Scientist: The target is a RES domain-containing protein: MEPIEVNAGGFYLRALRVDDRIDDTAATGEILGLTPERALARIDEFTRGWAEETELSWAVCAQTDVTCLAIITYDVGRDDLTLAASPAHAEPDEEFAGPFAAIERFVVATYRQDE
The starting nanobody, numbered sequentially along its chain, is: EVQLVESGGGLVQPGGSLRLSCAASGFTSYLGYRIGWVRRAPGKGEELVARINLRSGYTSYADSVKGRFTISADISKNTAYLQMNSLRVEDTAVYYCARSSPIIIGGNELPDYWGQGTLVTVSS

Co-folded model of the target and the binder:
């Protein structure tokens, strides 16, 4: 499946990437507690997860910035939605509540139906 | 205030069964939160034994207990259960009910609330 981008108030949610314009390796390492090498491998796994619809992932960015501030992941098979943030964020549950809720609504609409 | 209270521990012979309960209170939302059972045995550290996602009902187990333990929840009673069958001496531990936020810091999933623990002793 192609990555789905989401707007959430002051935040923009996009796929994790490493290319000529955006390199999420350093931010991914800080957010997930990984070495640079493992962070790069993790981004490849995220890309494959979108393609196979096994694990969906979003970089949480400010609307005016390409910097990845947090990572939201959804494990499709386990129905497990999480948000990861670096220790530098004092209150990530408040700071990223909007983005988390937006992805939660997408997941419910796509994979969970009240029928 | 989130509070978790375990019960159901005790002494049991190998091959026996126990059912642990975790009564939870003070939850303001059940979306995205997970309830788990963590055990601590002397010399072995902490082991996440079983977990249930309260939104989806999805469950997971440590390899050491798959097929013997079953986690469940009754949302109407705010209670999670761990049914432990075919108990072995190595299952002896203090069992803690724990709640995990969907928010993960520094790549580590850490429980944000813990119960006081209930002792399970499996012995002849």
């Amino acid at each position: 499946m192609e990555p789905i981008e989401v707007n959430a108030g002051g935040f923009y949610l996009r796929a994790l990437r490493v290319d000529d314009r955006i390199d999420d390796t350093a931010a991914t390492g800080e957010i997930l507690g990984l070495t640079p090498e493992r962070a790069l491998a993790r981004i490849d796994e995220f890309t494959r997860g979108w393609a196979e619809e096994t694990e969906l992932s979003w970089a949480v960015c400010a609307q005016t910035d390409v910097t990845c501030l947090a990572i939201i992941t959804y494990d499709v098979g386990r129905d497990d939605l999480t948000l990861a943030a670096s220790p530098a964020h004092a209150e990530p549950d408040e700071e990223f509540a909007g983005p988390f809720a937006a992805i939660e609504r997408f997941v419910v609409a796509t994979y969970r139906q009240d029928e | 205030e989130v509070q978790l209270v375990e019960s159901g521990g005790g002494l049991v012979q190998p091959g026996g069964s126990l059912r642990l309960s975790c009564a939870a209170s003070g939850f303001t939302s059940y979306l995205g939160y997970r309830i788990g059972w963590v055990r601590r045995a002397p010399g072995k550290g902490e082991e996440l034994v079983a977990r249930i996602n309260l939104r989806s009902g999805y469950t997971s187990y440590a390899d050491s207990v798959k097929g013997r333990f079953t986690i469940s929840a009754d949302i109407s009673k705010n209670t999670a259960y761990l049914q432990m069958n075919s108990l072995r001496v190595e299952d002896t531990a203090v069992y803690y009910c724990a709640r995990s936020s969907p928010i993960i810091i520094g790549g580590n999933e850490l429980p944000d609330y813990w119960g006081q623990g209930t002792l399970v002793t499996v012995s002849s």

Colleague: Every structure and outcome here is computed rather than measured in an assay.

Scientist: How does binding shift, if at all, with R34Y+P102I+I105Y in the nanobody?

Colleague: It shifts downward in the prediction, so the start remains the parent sequence. Neither nanobody can be placed reliably on the target, so contacts cannot explain these CDR1 and CDR3 substitutions.

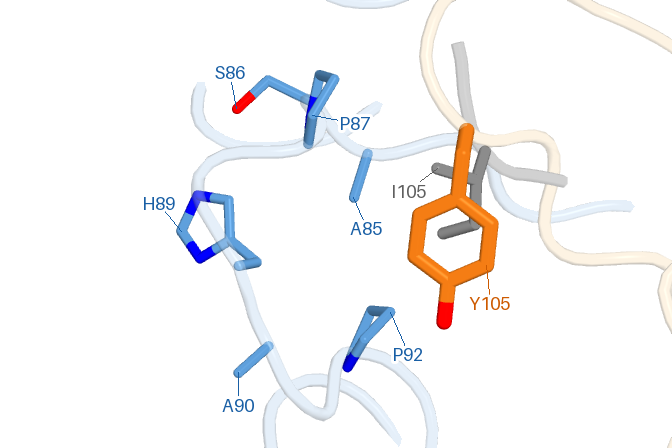
I105Y near target residues A85, P87 and P92, with the old side chain gray, the new one orange and the target blue. In every panel, a dashed line is a polar contact in that particular model; the text goes by what most predictions agree on, which may be fewer bonds.

Scientist: Would you estimate that L31V strengthens, weakens or preserves binding?

Colleague: Strengthens, by this computed estimate, and the mutant becomes the parent sequence. The model now settles on a pose, with V31 in CDR1 against target L81 and E104. The shorter side chain may fit more easily, but the leucine version offers no reliable contacts for comparison.

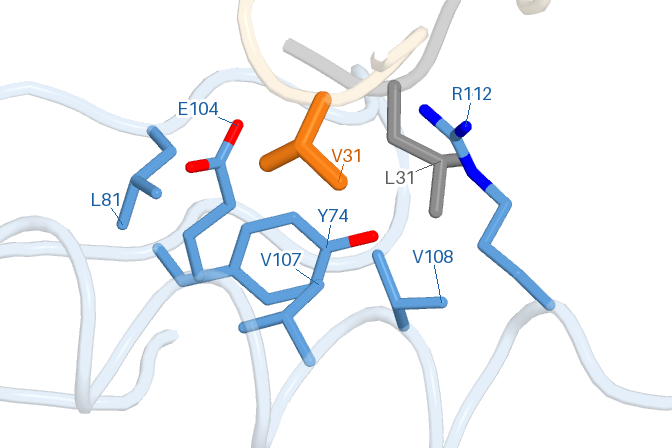
L31V, with the old binder laid onto the new pose, near target L81, E104 and V108.

Scientist: In what direction, if any, would Y58F move binding?

Colleague: Predicted binding stays about where it is, and the parent sequence keeps tyrosine. Y58 in CDR2 lies against target R78 and hydrogen-bonds to it. Phenylalanine loses the bond but keeps the packing, suggesting that the hydroxyl adds little.

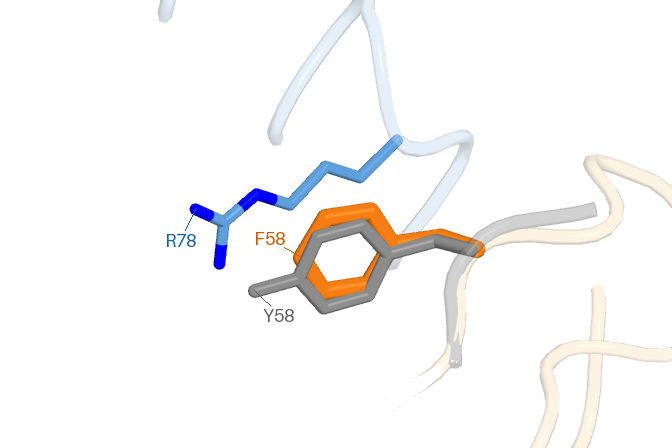
Y58F beside target R78.

Scientist: Should Y30S+V31F+P111F go into affinity maturation?

Colleague: Yes; it is predicted to boost binding greatly, and this becomes the parent sequence. F31 keeps valine's contacts with target L81 and E104 and also reaches Y74, V107, V108 and R112. S30 retains the backbone hydrogen bond to target R112, while position 111 in CDR3 has no lasting contact before or after. Binder R34 also gains a salt bridge to target D80. An aromatic ring filling a largely hydrophobic patch is a plausible cause, though the substitutions are not separated.

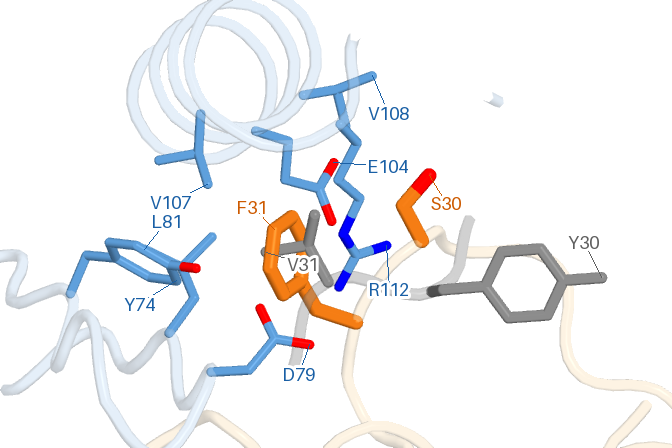
V31F and Y30S near target Y74, L81, V107, V108 and R112.

Scientist: What verdict would you give S56F?

Colleague: Very unfavourable; predicted binding falls sharply. S56 in CDR2 hydrogen-bonds to the backbone of target R78. Phenylalanine has no hydroxyl for that and rests against target D79 instead, while binder N53 loses its hydrogen bonds to target R78, D79 and D80. The bulky ring probably disrupts this close polar network.

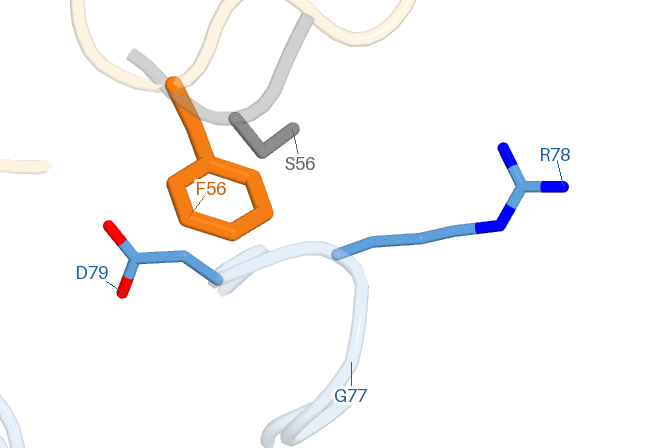
S56F beside target G77, R78 and D79.

Scientist: Should Y58Q be avoided?

Colleague: Yes, modelled binding drops steeply. Glutamine still touches target R78 but does not hydrogen-bond to it, and the bonds from binder S30 to target R112 and binder N53 to target D80 disappear. Since phenylalanine is tolerated, the ring seems to be what matters, perhaps as a flat surface for the arginine.

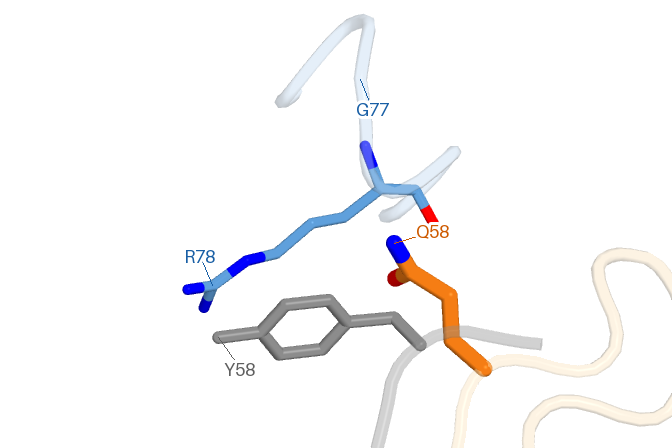
Y58Q beside target G77 and R78.

Scientist: Can you tell me how binding shifts with S56T+I103L?

Colleague: It shifts far downward in the model. T56 loses serine's bond to the target R78 backbone, and binder N53 loses its bond to the target D79 backbone. In CDR3, L103 stays against target L83 but trades D93 for P92. Threonine's extra methyl may hinder placement of its hydroxyl, though either substitution could be responsible.

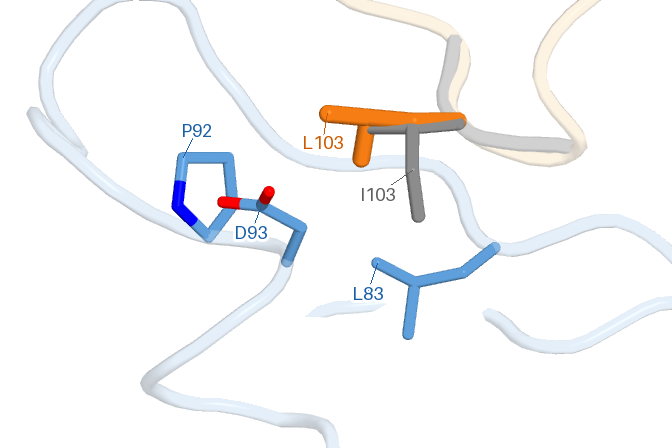
I103L near target L83, P92 and D93.

Scientist: What is your best estimate of the effect of S100I+I103V on binding?

Colleague: It strengthens predicted binding, and both substitutions join the parent sequence. Position 100 in CDR3 has no persistent target contact as either residue. V103 keeps isoleucine's contact with target D93 and gives up L83. These contacts don't explain the gain, and neither substitution can be credited alone.

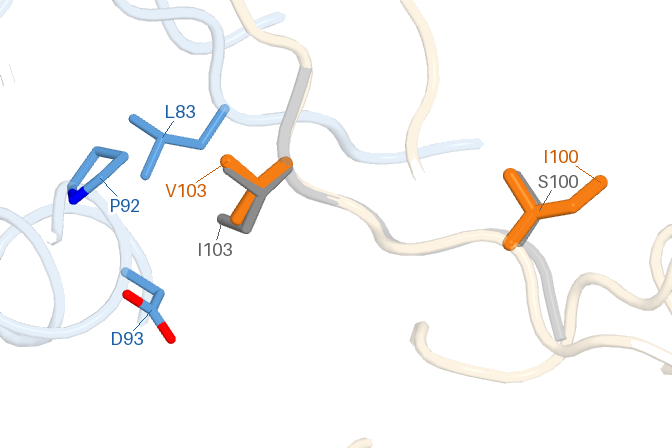
I103V and S100I with target L83, P92 and D93.

Scientist: Which way, if any, would F31L+P102I move binding?

Colleague: Downward, by prediction. L31 still meets target L81, E104 and R112 but loses the ring's reach to Y74, V107 and V108. I102, like proline, makes a backbone hydrogen bond with target L83 and touches target F100. The reduced CDR1 packing is the likelier cause, despite new CDR3 contacts with target A85 and I31, but it isn't isolated.

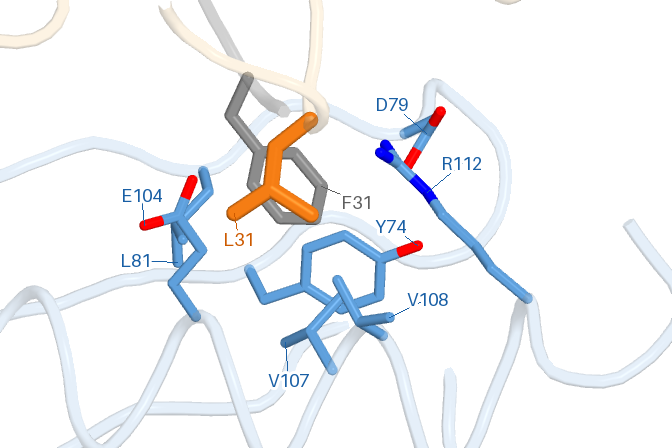
F31L near target Y74, L81, V107 and V108.

Scientist: Does G106V belong in an affinity-maturation round?

Colleague: No; it is expected to undermine binding. Valine keeps this CDR3 glycine's backbone hydrogen bond with target A85 and adds contact with P87. However, binder I105 shifts from target P92 to A85, binder I104 loses target A84, and binder F31 loses target V108. Making room for a side chain here seems to unsettle the other contacts.

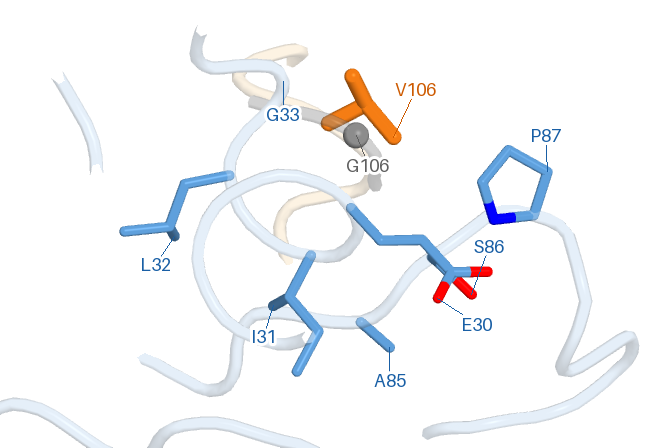
G106V near target I31, A85 and P87.

Scientist: What is your verdict on S56R+I104A?

Colleague: Unfavourable; computed binding goes down. R56 exchanges the bond to the target R78 backbone for salt bridges with target D79 and E115, but approaches the like-charged R112. In CDR3, A104 keeps the backbone bonds to target L83 and A85 while losing isoleucine's packing against T82 and A84. Either loss may matter, and the new salt bridges apparently don't compensate.

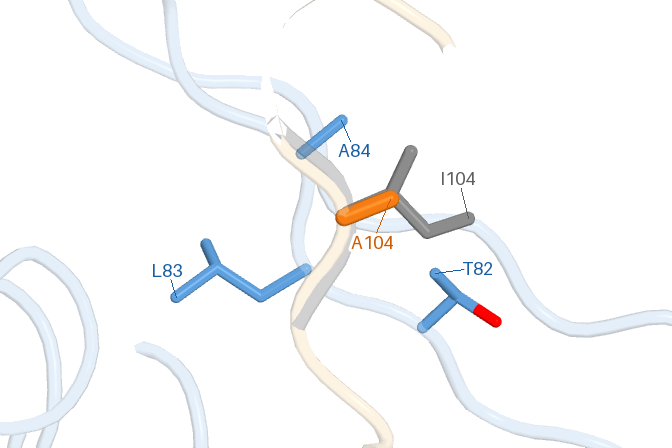
I104A beside target T82, L83 and A84.

Scientist: Is S56D+Y58A+P102L a mutant to avoid?

Colleague: Yes, predicted binding drops a long way. D56 and A58 lose their hydrogen bonds to target R78 and hardly reach it, and binder N53 lets go of the target R78 and D79 backbone. L102 keeps proline's contacts. That points toward CDR2, where the ring is gone and an acidic side chain may be unwelcome near target D79 and D80.

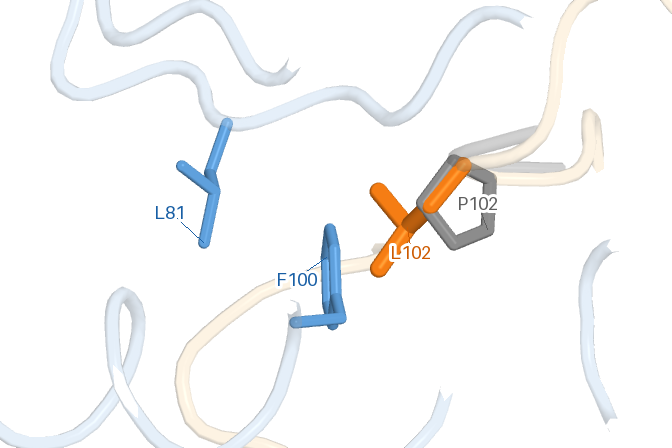
P102L near target L81 and F100.

Scientist: How does binding shift, if at all, with Y58F in the current parent sequence?

Colleague: It shows no real shift in the prediction, so Y58 stays. Once again the ring remains against target R78 without the hydrogen bond, supporting the idea that the hydroxyl is dispensable.

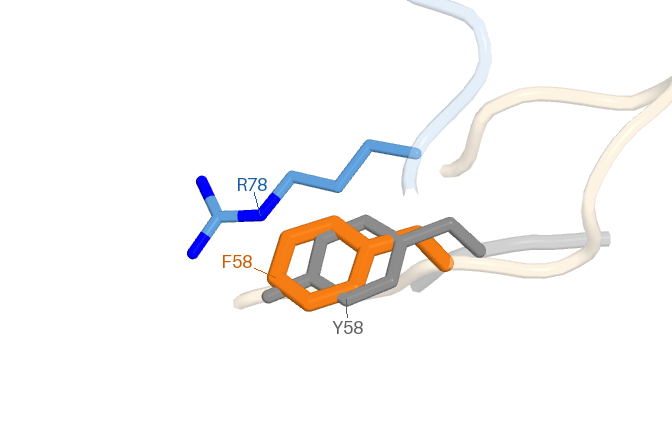
Y58F next to target R78.

Scientist: Would N53I+R55G+G107Q strengthen, weaken or preserve binding?

Colleague: Weaken it greatly, by the computed estimate. In CDR2, I53 touches target D80 but cannot make asparagine's side-chain hydrogen bonds to R78, D79 and D80. G55 gives up arginine's salt bridges with target D79 and E115. In CDR3, Q107 meets target L32 and G33, which glycine only grazes. The lost polar contacts probably outweigh that addition.

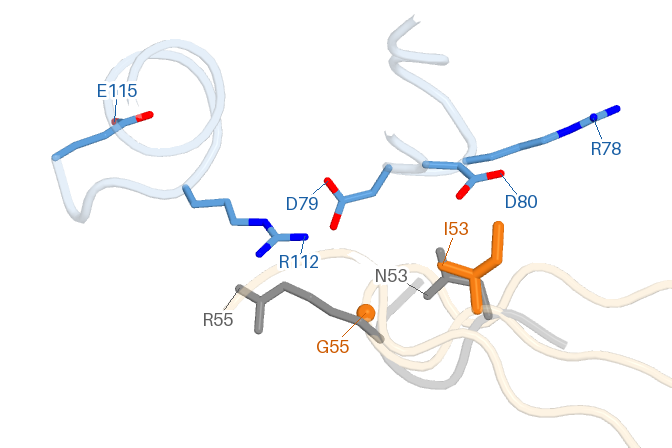
N53I and R55G near target R78, D79, D80 and E115.

Scientist: In what direction would S30R+Y58K+I105E move binding?

Colleague: Steeply downward, in the model. R30 gains a salt bridge to target E115 but loses the backbone bond to target R112 and brings positive charge near it. K58 replaces the ring with another positive charge beside target R78. E105 keeps isoleucine's contact with target P87 but loses P92, and a charged group probably suits those prolines poorly. Any of these could contribute.

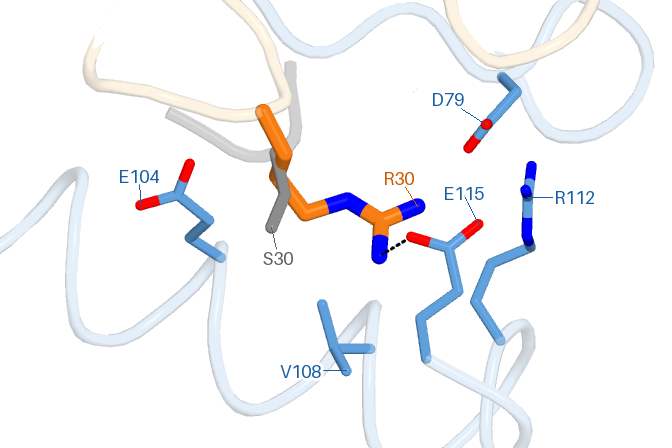
S30R near target V108, R112 and E115.

Scientist: Should R55W+I104F+G106L go into affinity maturation?

Colleague: No; it is predicted to undermine binding severely. W55 stays against target R112 but forfeits the salt bridges to D79 and E115. F104 keeps isoleucine's contacts. L106 moves its backbone bond from target A85 to I31, and binder I105 loses target P92. Lost charge pairing and a rearranged CDR3 are both plausible causes, even though binder R51 gains a salt bridge to target D80.

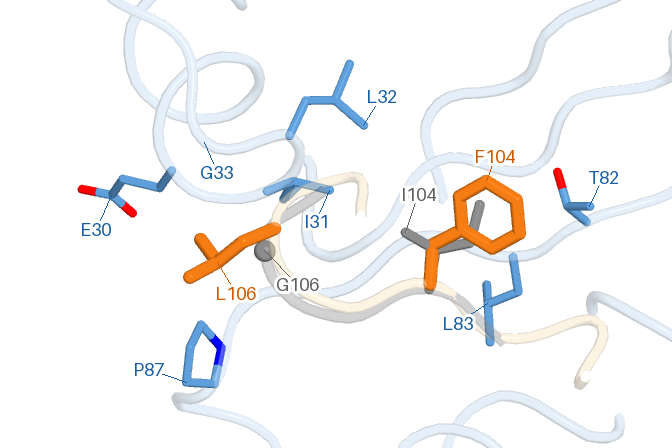
G106L and I104F near target I31, G33, T82 and P87.

Scientist: How would you judge I105T+G106T?

Colleague: Strongly unfavourable; expected binding falls a great deal. T105 leaves target P87 and P92 and only brushes A85. T106 touches target P87 but loses the backbone bond to A85, and binder I104 loses target A84. This stretch seems to prefer a hydrophobic side chain followed by glycine.

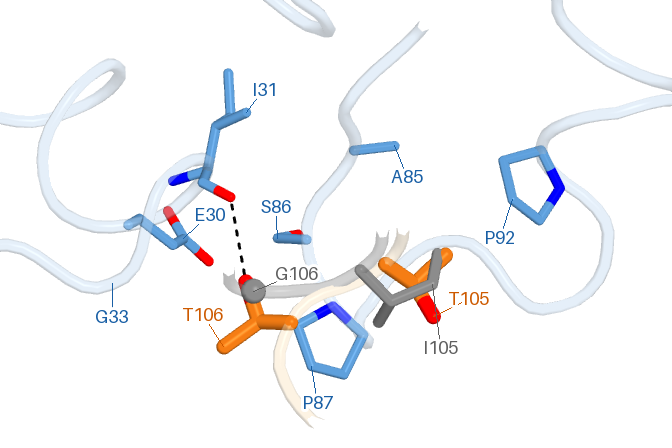
G106T and I105T near target A85, P87 and P92.

Scientist: Which sequence ranks highest overall?

Colleague: The one carrying Y30S+L31F+S100I+I103V+P111F, which has a confidently modelled interface and far better predicted binding than the start: EVQLVESGGGLVQPGGSLRLSCAASGFTSSFGYRIGWVRRAPGKGEELVARINLRSGYTSYADSVKGRFTISADISKNTAYLQMNSLRVEDTAVYYCARISPVIIGGNELFDYWGQGTLVTVSS

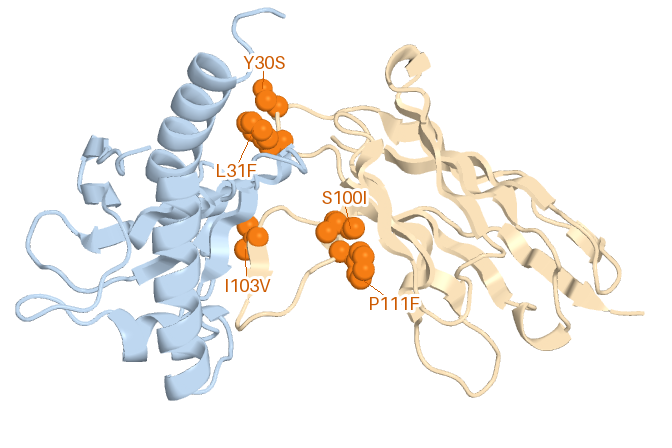
The whole final complex, with the target pale blue, the binder pale orange and side chains that differ from the start as orange spheres.

Scientist: What does this target want from a binder?

Colleague: In CDR1, the predictions favor phenylalanine at 31, against the patch around target Y74, L81, V107 and V108. Size alone is not the rule, since valine outranks leucine there. Alongside it, binder S29 and S30 hydrogen-bond to target E104 and R112, respectively.

In CDR2, they favor compact polar residues, N53 and S56, to hydrogen-bond along the target's R78 to D80 stretch, a positive R55 for target D79 and E115, and tyrosine or phenylalanine at 58 against target R78.

In CDR3, they favor backbone pairing of positions 102, 104 and 106 with the target strand at L83 and A85, hydrophobic side chains at 103 to 105, and glycine at 106. Mutants that crowd 56 or 106, remove the ring at 58 or make 105 polar all rank lower, although several carry other substitutions too. An added salt bridge or packing contact does not reliably raise predicted binding when existing contacts are lost with it.